Target, a HEAT repeat domain-containing protein from Kitasatospora: MDSLRVVANRQAVGWIWPEQLPMAAADLLVDGHDSPALRELAGCSGREQSAELKWLWRRALDELGAAEPEQEDAERWALREVAARLVSGEIRSMGEVMAAVGGLESAEGEFVRVVGERCCDGCVEYWTPEQIRAWEAEARAAAAALVAEGR

Starting design, a 90-residue minibinder: SNAKDLSDEEFERRLDIFLDILSPFLTRFVREHEDGEEDEEDLEEAAEYARLLFRKIMGVEEDDFDDEYEALFLDAFEDTLREAREANRQ

Folding the sequences together gives this model.
């Protein structure tokens, strides 16, 4: 997947704040993506209004011939990224996994269900250390299965 | 990686990118300070941000930012600022 599609997916799921868009645009320019709006966005300080930054981003996508990703597609991409990072060891904390997956409203499947088994602090109080370790192992297995599916 | 790994071609490509994005950045700065008398703090802030942008585009870490890069940055910044100020007066 090329860098423009990765950045567009990250923006769609809220992994890039509007004030971070200028530096993301600079990265895309270094990678060879180029348009008048992308250059204008890269020249912003990040102090501009969020609506202005988002409008420039949308114009840059249009000038580059790229469609905004469907929200469900961007969230499916994001779910696979979290799963892959859990498998690779880039994410070592189930707290990070829960936070990332919890923001993906349209995400479904076994990995999402397993991660969601720890639904609240009250539920955690009744789990033994062995149950927590089993949950973590189950989540890693579900993540590995999701990564292996490809799609 | 860092800038010392760049070919001459890649160095020039990245420098051209920086120059092309610096202009709209300073045009906005000048427009926001219309009377031509910028506060020194505001100008220093703009320069610091532009320096971060220059380092990102050229791929130079803070520790590797030597006098040659500093001179190149300052020349680009000052020339572009002068051009932005002249354009704003029209």
């Amino acid at each position: 997947m090329d860098s423009l599609r990765v950045v567009a997916n990250r923006q769609a799921v809220g992994w890039i704040w509007p004030e971070q868009l200028p530096m993301a645009a600079a990265d895309l320019l270094v990678d060879g993506h180029d348009s008048p709006a992308l250059r204008e966005l890269a020249g912003c300080s990040g102090r501009e209004q969020s609506a202005e930054l988002k409008w420039l981003w949308r114009r840059a996508l249009d000038e580059l011939g790229a469609a905004e990703p469907e929200q469900e597609d961007a969230e499916r991409w994001a779910l696979r990224e979290v799963a892959a990072r859990l498998v690779s060891g880039e994410i070592r904390s189930m707290g990070e996994v829960m936070a990332a997956v919890g923001g993906l409203e349209s995400a479904e499947g076994e990995f999402v269900r397993v991660v969601g088994e720890r639904c609240c602090d009250g539920c955690v109080e009744y789990w033994t250390p062995e149950q927590i370790r089993a949950w973590e192992a189950e989540a890693r297995a579900a993540a590995a299965a999701l990564v292996a599916e490809g799609r | 990686s860092n800038a010392k790994d760049l070919s001459d071609e890649e160095f020039e490509r990245r420098l051209d990118i920086f120059l092309d994005i610096l202009s709209p950045f300073l045009t906005r700065f000048v427009r926001e300070h219309e009377d031509g008398e910028e506060d020194e703090e505001d100008l220093e802030e703009a320069a610091e941000y532009a320096r971060l942008l220059f380092r990102k585009i050229m791929g130079v870490e803070e520790d590797d930012f030597d006098d040659e890069y500093e001179a190149l940055f300052l020349d680009a910044f000052e020339d572009t600022l002068r051009e932005a100020r002249e354009a704003n007066r029209q």

The site comprised a helical stretch of the target from Met23 to Val30, a second from Arg39 to Gly43, and the following loop through Arg47. In the starting design, binder helix 1 presented Arg13, Ile17, Asp20, Ile21 and Phe25 to this surface, while helix 2 presented Glu45, Tyr49, Leu53, Lys56 and Ile57. All structures and shifts in binding described here were computed, not measured.

## Ile21Trp

Ile21Trp, in binder helix 1, was expected to reduce affinity sharply. The isoleucine had rested against target Leu29, Arg39 and Ala42, whereas the mutant could not be placed on the target with confidence. The indole ring was probably too large for that space. The starting design remained the parent sequence, the base for further changes.

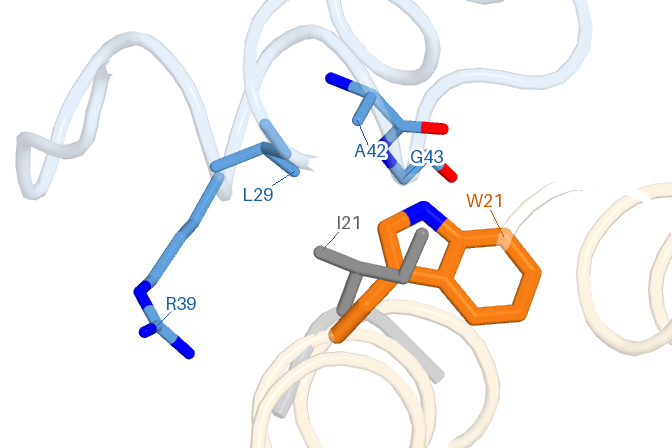
Ile21Trp, with the old side chain in gray, the new one in orange, and target Leu29, Arg39, Ala42 and Gly43 in blue. Each close-up shows one of several predicted models, with close polar atoms joined by dashes; a bond that most other predictions lack is treated as absent in the text.

## Tyr49Ile

Computed binding held steady with Tyr49Ile in helix 2, and the change was not kept. Tyrosine had touched target Met23 and Ser45 and hydrogen-bonded to the Cys44 backbone. Isoleucine retained only Ser45, and binder Phe25 and Leu53 also lost their target contacts. The contacts did not explain why these losses cost so little.

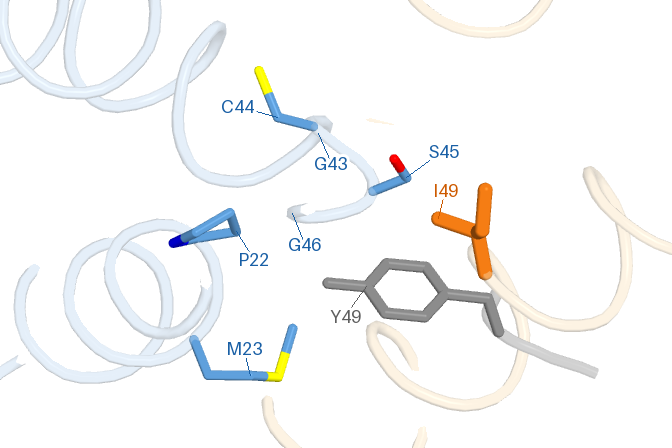
Tyr49Ile beside target Met23, Cys44 and Ser45.

## Ile21Met

With Ile21Met, computed binding went down, so isoleucine stayed. Methionine met target Ala42 but no longer Leu29 or Arg39, and binder Ile57 parted from target Val30. Hydrophobic character alone seemed insufficient: a flexible, unbranched chain may have filled this space less well than isoleucine.

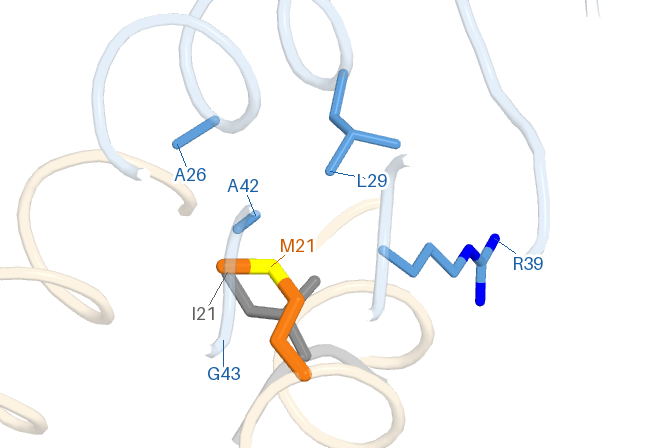
Ile21Met among target Ala26, Leu29, Arg39 and Ala42.

## Phe25Ile

The helix 1 change Phe25Ile was expected to enhance affinity, and it entered the parent sequence. Phenylalanine had covered target Gly43 and Ser45, while isoleucine touched only Gly43. Binder Tyr49, however, gained a hydrogen bond to the target Ala42 backbone and settled against Gly43 and Cys44, although binder Leu53 left target Met23. The smaller side chain plausibly let the tyrosine sit closer to the target's main chain.

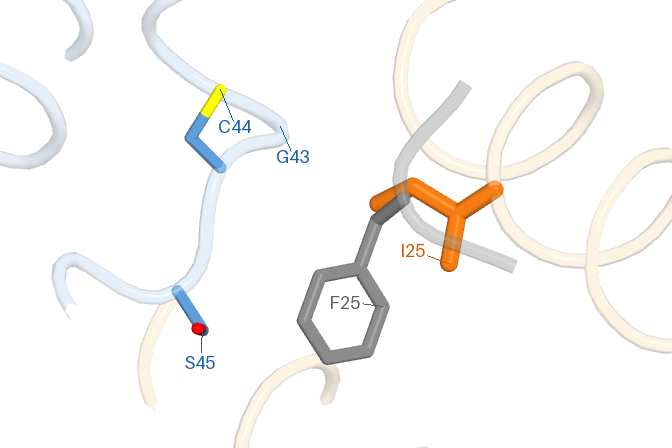
Phe25Ile next to target Gly43, Cys44 and Ser45.

## Lys56Ile

Lys56Ile, in helix 2, lowered computed binding and was set aside. Lysine had lain against target Met23 and Asp27, forming a salt bridge with the latter. Isoleucine preserved only the Met23 contact, suggesting that the charge pair was valuable.

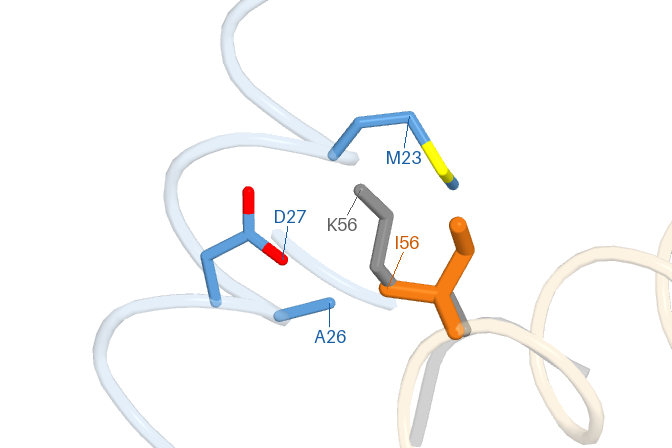
Lys56Ile with target Met23, Ala26 and Asp27.

## Glu45Tyr

Computed binding went up with Glu45Tyr in helix 2, which joined Phe25Ile in the parent sequence. Glutamate had formed a salt bridge with target Arg47. Tyrosine instead leaned on that arginine and hydrogen-bonded to the target Ser45 backbone, while binder Asp42 took up a salt bridge with Arg47. A broad ring tipped with a hydroxyl may have suited this loop by offering both packing and polar contact.

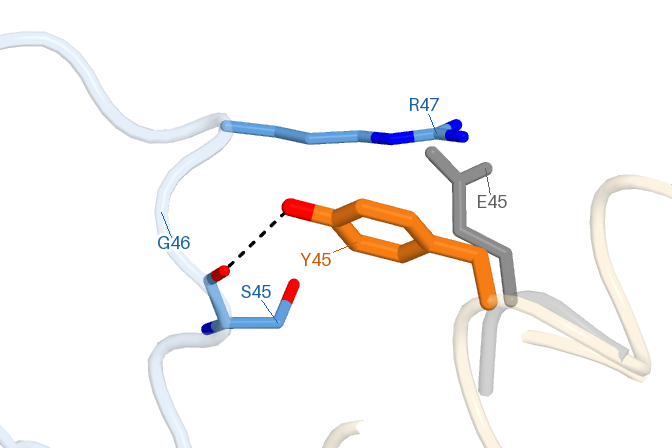
Glu45Tyr alongside target Ser45, Gly46 and Arg47.

## Ile17Asn

Ile17Asn sent computed binding far down and was not carried forward. This helix 1 isoleucine had made a nonpolar contact with target Leu29, and the mutant yielded no reliable bound arrangement. A polar amide, which is costly to bury without hydrogen-bond partners, was probably a poor match for the leucine.

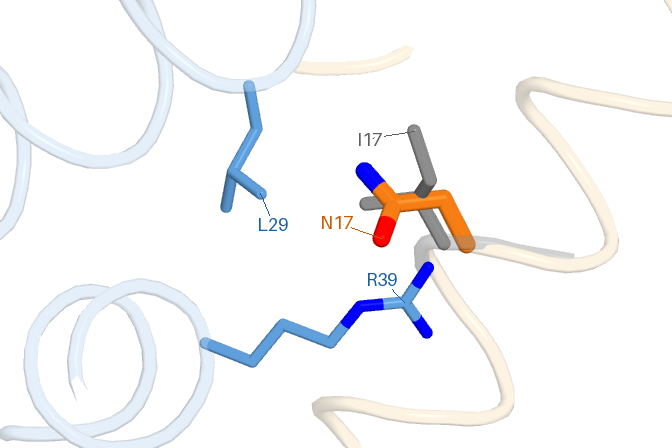
Ile17Asn laid onto the earlier design's pose, near target Leu29 and Arg39.

## Ile21Val

Ile21Val was expected to reduce affinity greatly, leaving the parent sequence as it was. Valine touched target Arg39 and Ala42, just as isoleucine did at this stage. Elsewhere, binder Tyr45 lost its hydrogen bond to target Ser45, binder Tyr49 left target Gly43, and the salt bridge from binder Asp42 to target Arg47 broke. Binder Arg28 gained a hydrogen bond to the target Gly43 backbone. Removing a single carbon may therefore have altered how the whole binder sat.

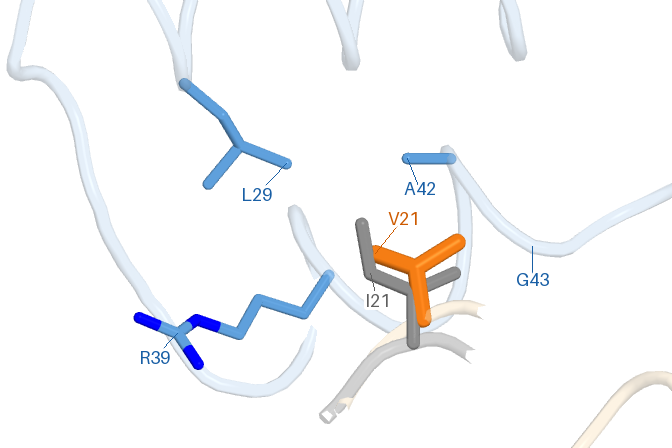
Ile21Val amid target Leu29, Arg39, Ala42 and Gly43.

## Ile25Leu

Ile25Leu left predicted affinity essentially unchanged, and isoleucine was retained. Either isomer lay against target Gly43, though in the mutant binder Arg13 lost its hydrogen bond to target Leu29 and binder Ile21 lost touch with target Arg39. Position 25 appeared to accept a medium aliphatic side chain with either branching pattern.

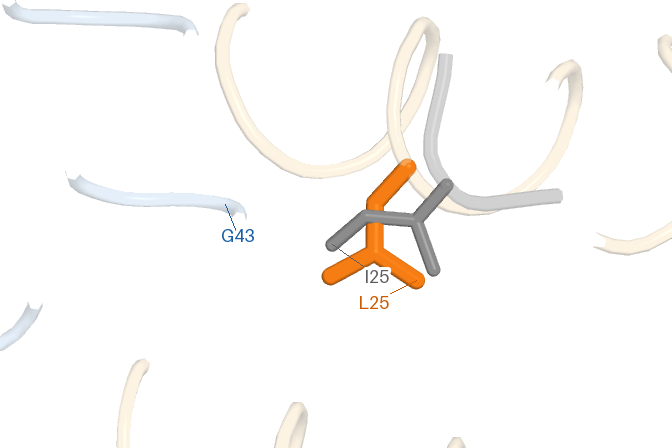
Ile25Leu beside target Gly43.

## Arg14Met

No clear shift in computed binding followed Arg14Met in helix 1, so it was not adopted. Arginine had only grazed target Val30, while methionine made fuller contact. Binder Ile17, Leu52 and Lys56 gained contacts with target Arg39, Met23 and Ala26, respectively. Against that, binder Arg13 lost its hydrogen bonds to the target Leu29 and Val30 backbone, and binder Ile57 left Val30. The gains and losses may have cancelled.

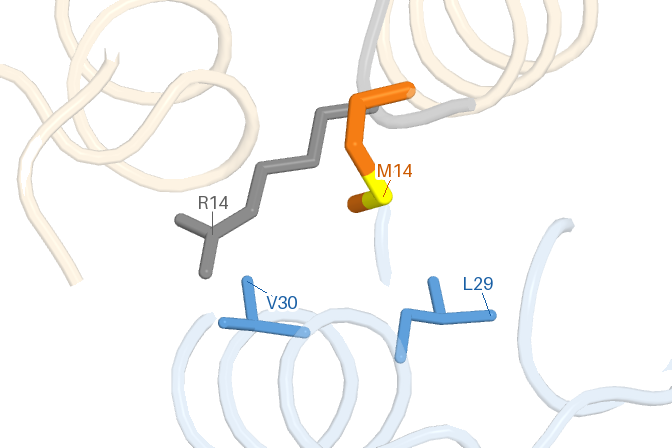
Arg14Met near target Leu29 and Val30.

## Lys56Leu

Computed binding went down steeply with Lys56Leu, and lysine stayed. Leucine touched target Met23 and Asp27 and added Ala26, but could not form the salt bridge. Binder Asp42 and Tyr45 also lost their polar links to target Arg47 and Ser45. As with isoleucine here, nonpolar contact apparently could not replace a positive charge beside Asp27.

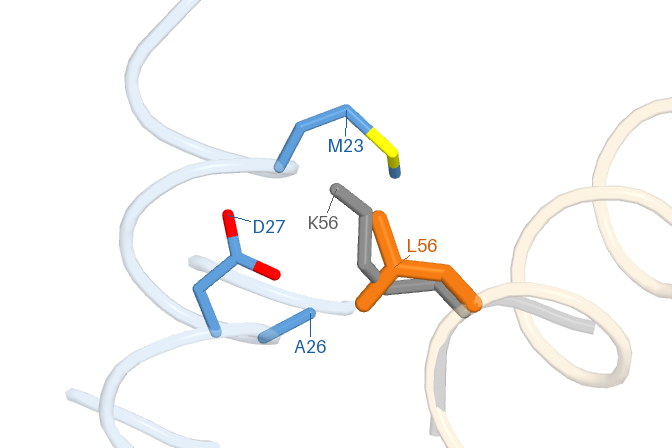
Lys56Leu with target Met23, Ala26 and Asp27.

## Leu52Trp

The helix 2 mutant Leu52Trp was expected to have reduced affinity and was dropped. Tryptophan pressed on target Met23, which leucine had only brushed, and binder Ile17 and Ile57 picked up target Arg39 and Ala26, respectively. However, binder Tyr49 lost Met23, binder Tyr45 its hydrogen bond and binder Asp42 its salt bridge. The bulky ring probably gained its contact at the expense of its helix 2 neighbors.

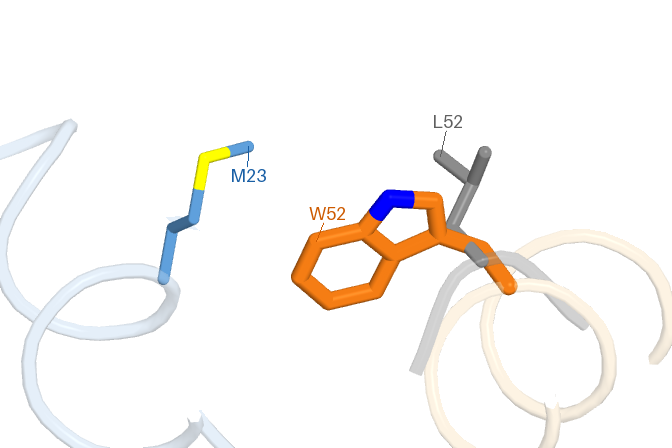
Leu52Trp next to target Met23.

## Asp42Gly

Asp42Gly, in helix 2, made little difference to computed binding, and the parent sequence kept aspartate. Glycine gave up the salt bridge with target Arg47 and had no lasting contact of its own. That bridge thus seemed dispensable, and its loss was unlikely to be the main reason for the earlier declines.

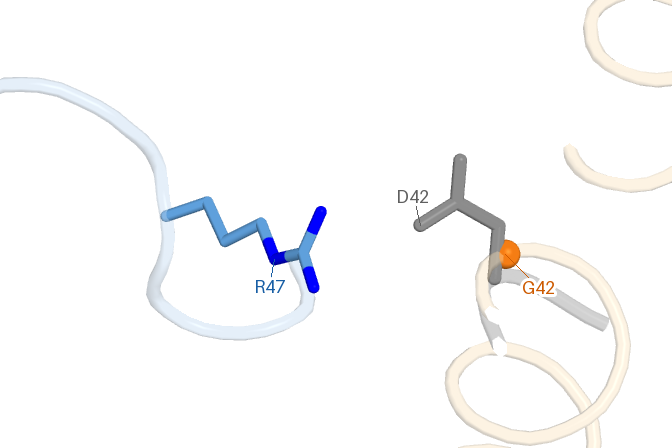
Asp42Gly beside target Arg47.

## Pro24Asn

Pro24Asn was expected to enhance affinity and was added to the parent sequence. Proline had made no persistent target contact, and asparagine only skimmed target Arg39 and Glu40. Binder Ile17, Leu52 and Lys56 gained contacts with target Arg39, Met23 and Ala26, respectively, while binder Ile57 left target Val30. Proline lacks the backbone NH that a regular helix uses, so replacing it may have relaxed helix 1. Arg14Met had produced the same gains, but here binder Arg13 kept its hydrogen bonds.

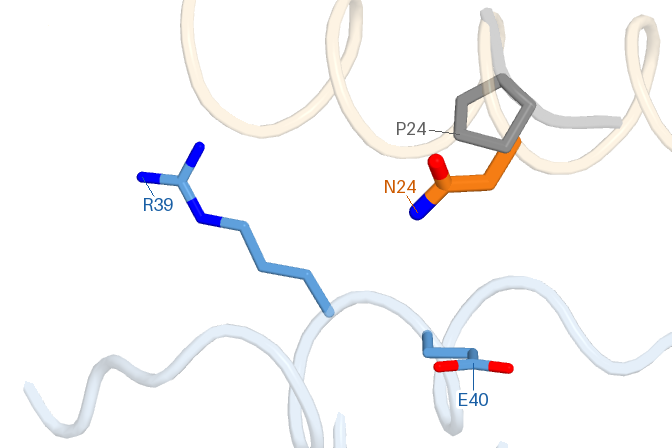
Pro24Asn near target Arg39 and Glu40.

## Ile21Glu

A large fall in computed binding came with Ile21Glu, which was discarded. Glutamate kept isoleucine's contacts with target Arg39 and Ala42, added Leu29 and Gly43, and hydrogen-bonded to the Gly43 backbone. Binder Leu53 and Ile57 also regained target Met23 and Val30. Yet binder Ile17 and Asp20 no longer nestled against target Arg39, and binder Arg13 lost its bond to Leu29. The cost of burying a charge likely outweighed the added contacts.

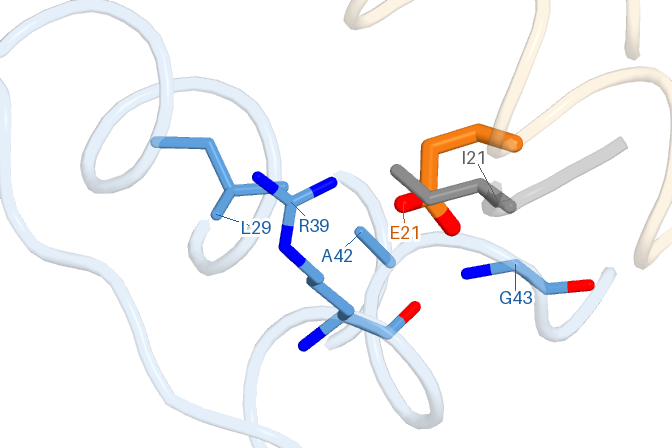
Ile21Glu among target Leu29, Arg39, Ala42 and Gly43.

## Glu10Asp

Predicted affinity stayed about level with Glu10Asp in helix 1, and the change was left out. Glutamate had scarcely reached target Val30, and the shorter aspartate made no consistent contact, as would fit a position at the rim of the interface.

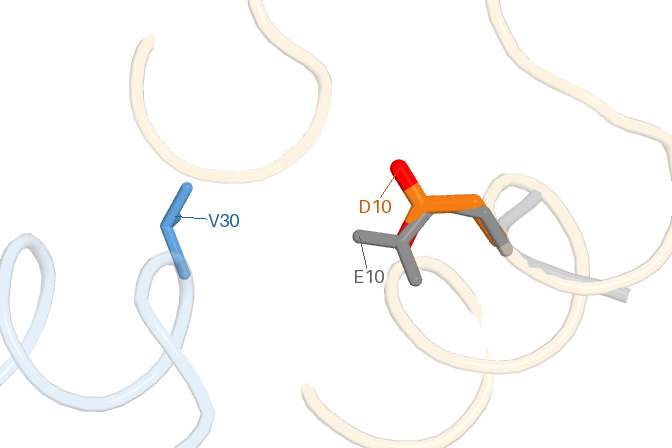
Glu10Asp with target Val30.

## Lys56Arg

Lys56Arg was neutral for computed binding, so lysine remained. Arginine kept the target Met23 contact and the Asp27 salt bridge, though not the close packing with Ala26 and Asp27. Binder Leu53 and Ile57 again met target Met23 and Val30. Set beside the isoleucine and leucine mutants, this pointed to positive charge as the important property at position 56.

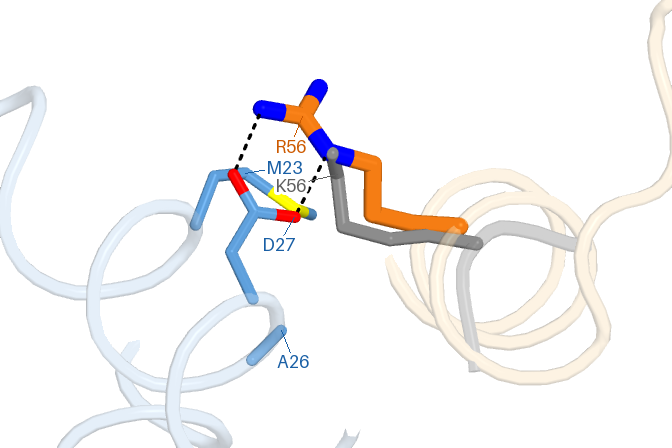
Lys56Arg alongside target Met23, Ala26 and Asp27.

## Final design and target preferences

The best design was Phe25Ile + Glu45Tyr + Pro24Asn, with a confidently predicted interface and computed binding far above that of the start.

Final sequence: SNAKDLSDEEFERRLDIFLDILSNILTRFVREHEDGEEDEEDLEYAAEYARLLFRKIMGVEEDDFDDEYEALFLDAFEDTLREAREANRQ

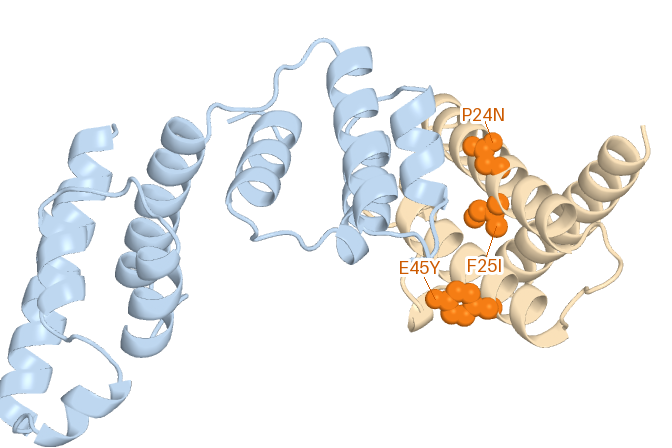
The final complex, with the target in pale blue, the binder in pale orange and the side chains that differ from the start as orange spheres.

On binder helix 1, the predictions favored closely fitted aliphatic side chains: Ile17 against target Leu29 and Arg39, Ile21 against target Arg39 and Ala42, and isoleucine or leucine at position 25 over target Gly43. Asparagine was preferred to proline at position 24. Binder Arg13 bonded to the target Leu29 and Val30 backbone and binder Asp20 paired with target Arg39, but neither was varied.

On helix 2, they favored lysine or arginine at position 56 opposite target Asp27, and tyrosine at position 45 against target Ser45 and Arg47. Binder Tyr49 spanned target Met23 and the stretch from Ala42 to Ser45, although isoleucine had served about as well in the starting design. Binder positions 10, 14 and 42 tolerated the changes tried.

The predictions argued against a polar residue at binder position 17, an uncharged aliphatic one at 56, and bulky rings at 25 or 52. Position 21 looked especially exacting, since larger, smaller, more flexible and charged replacements all lowered computed binding.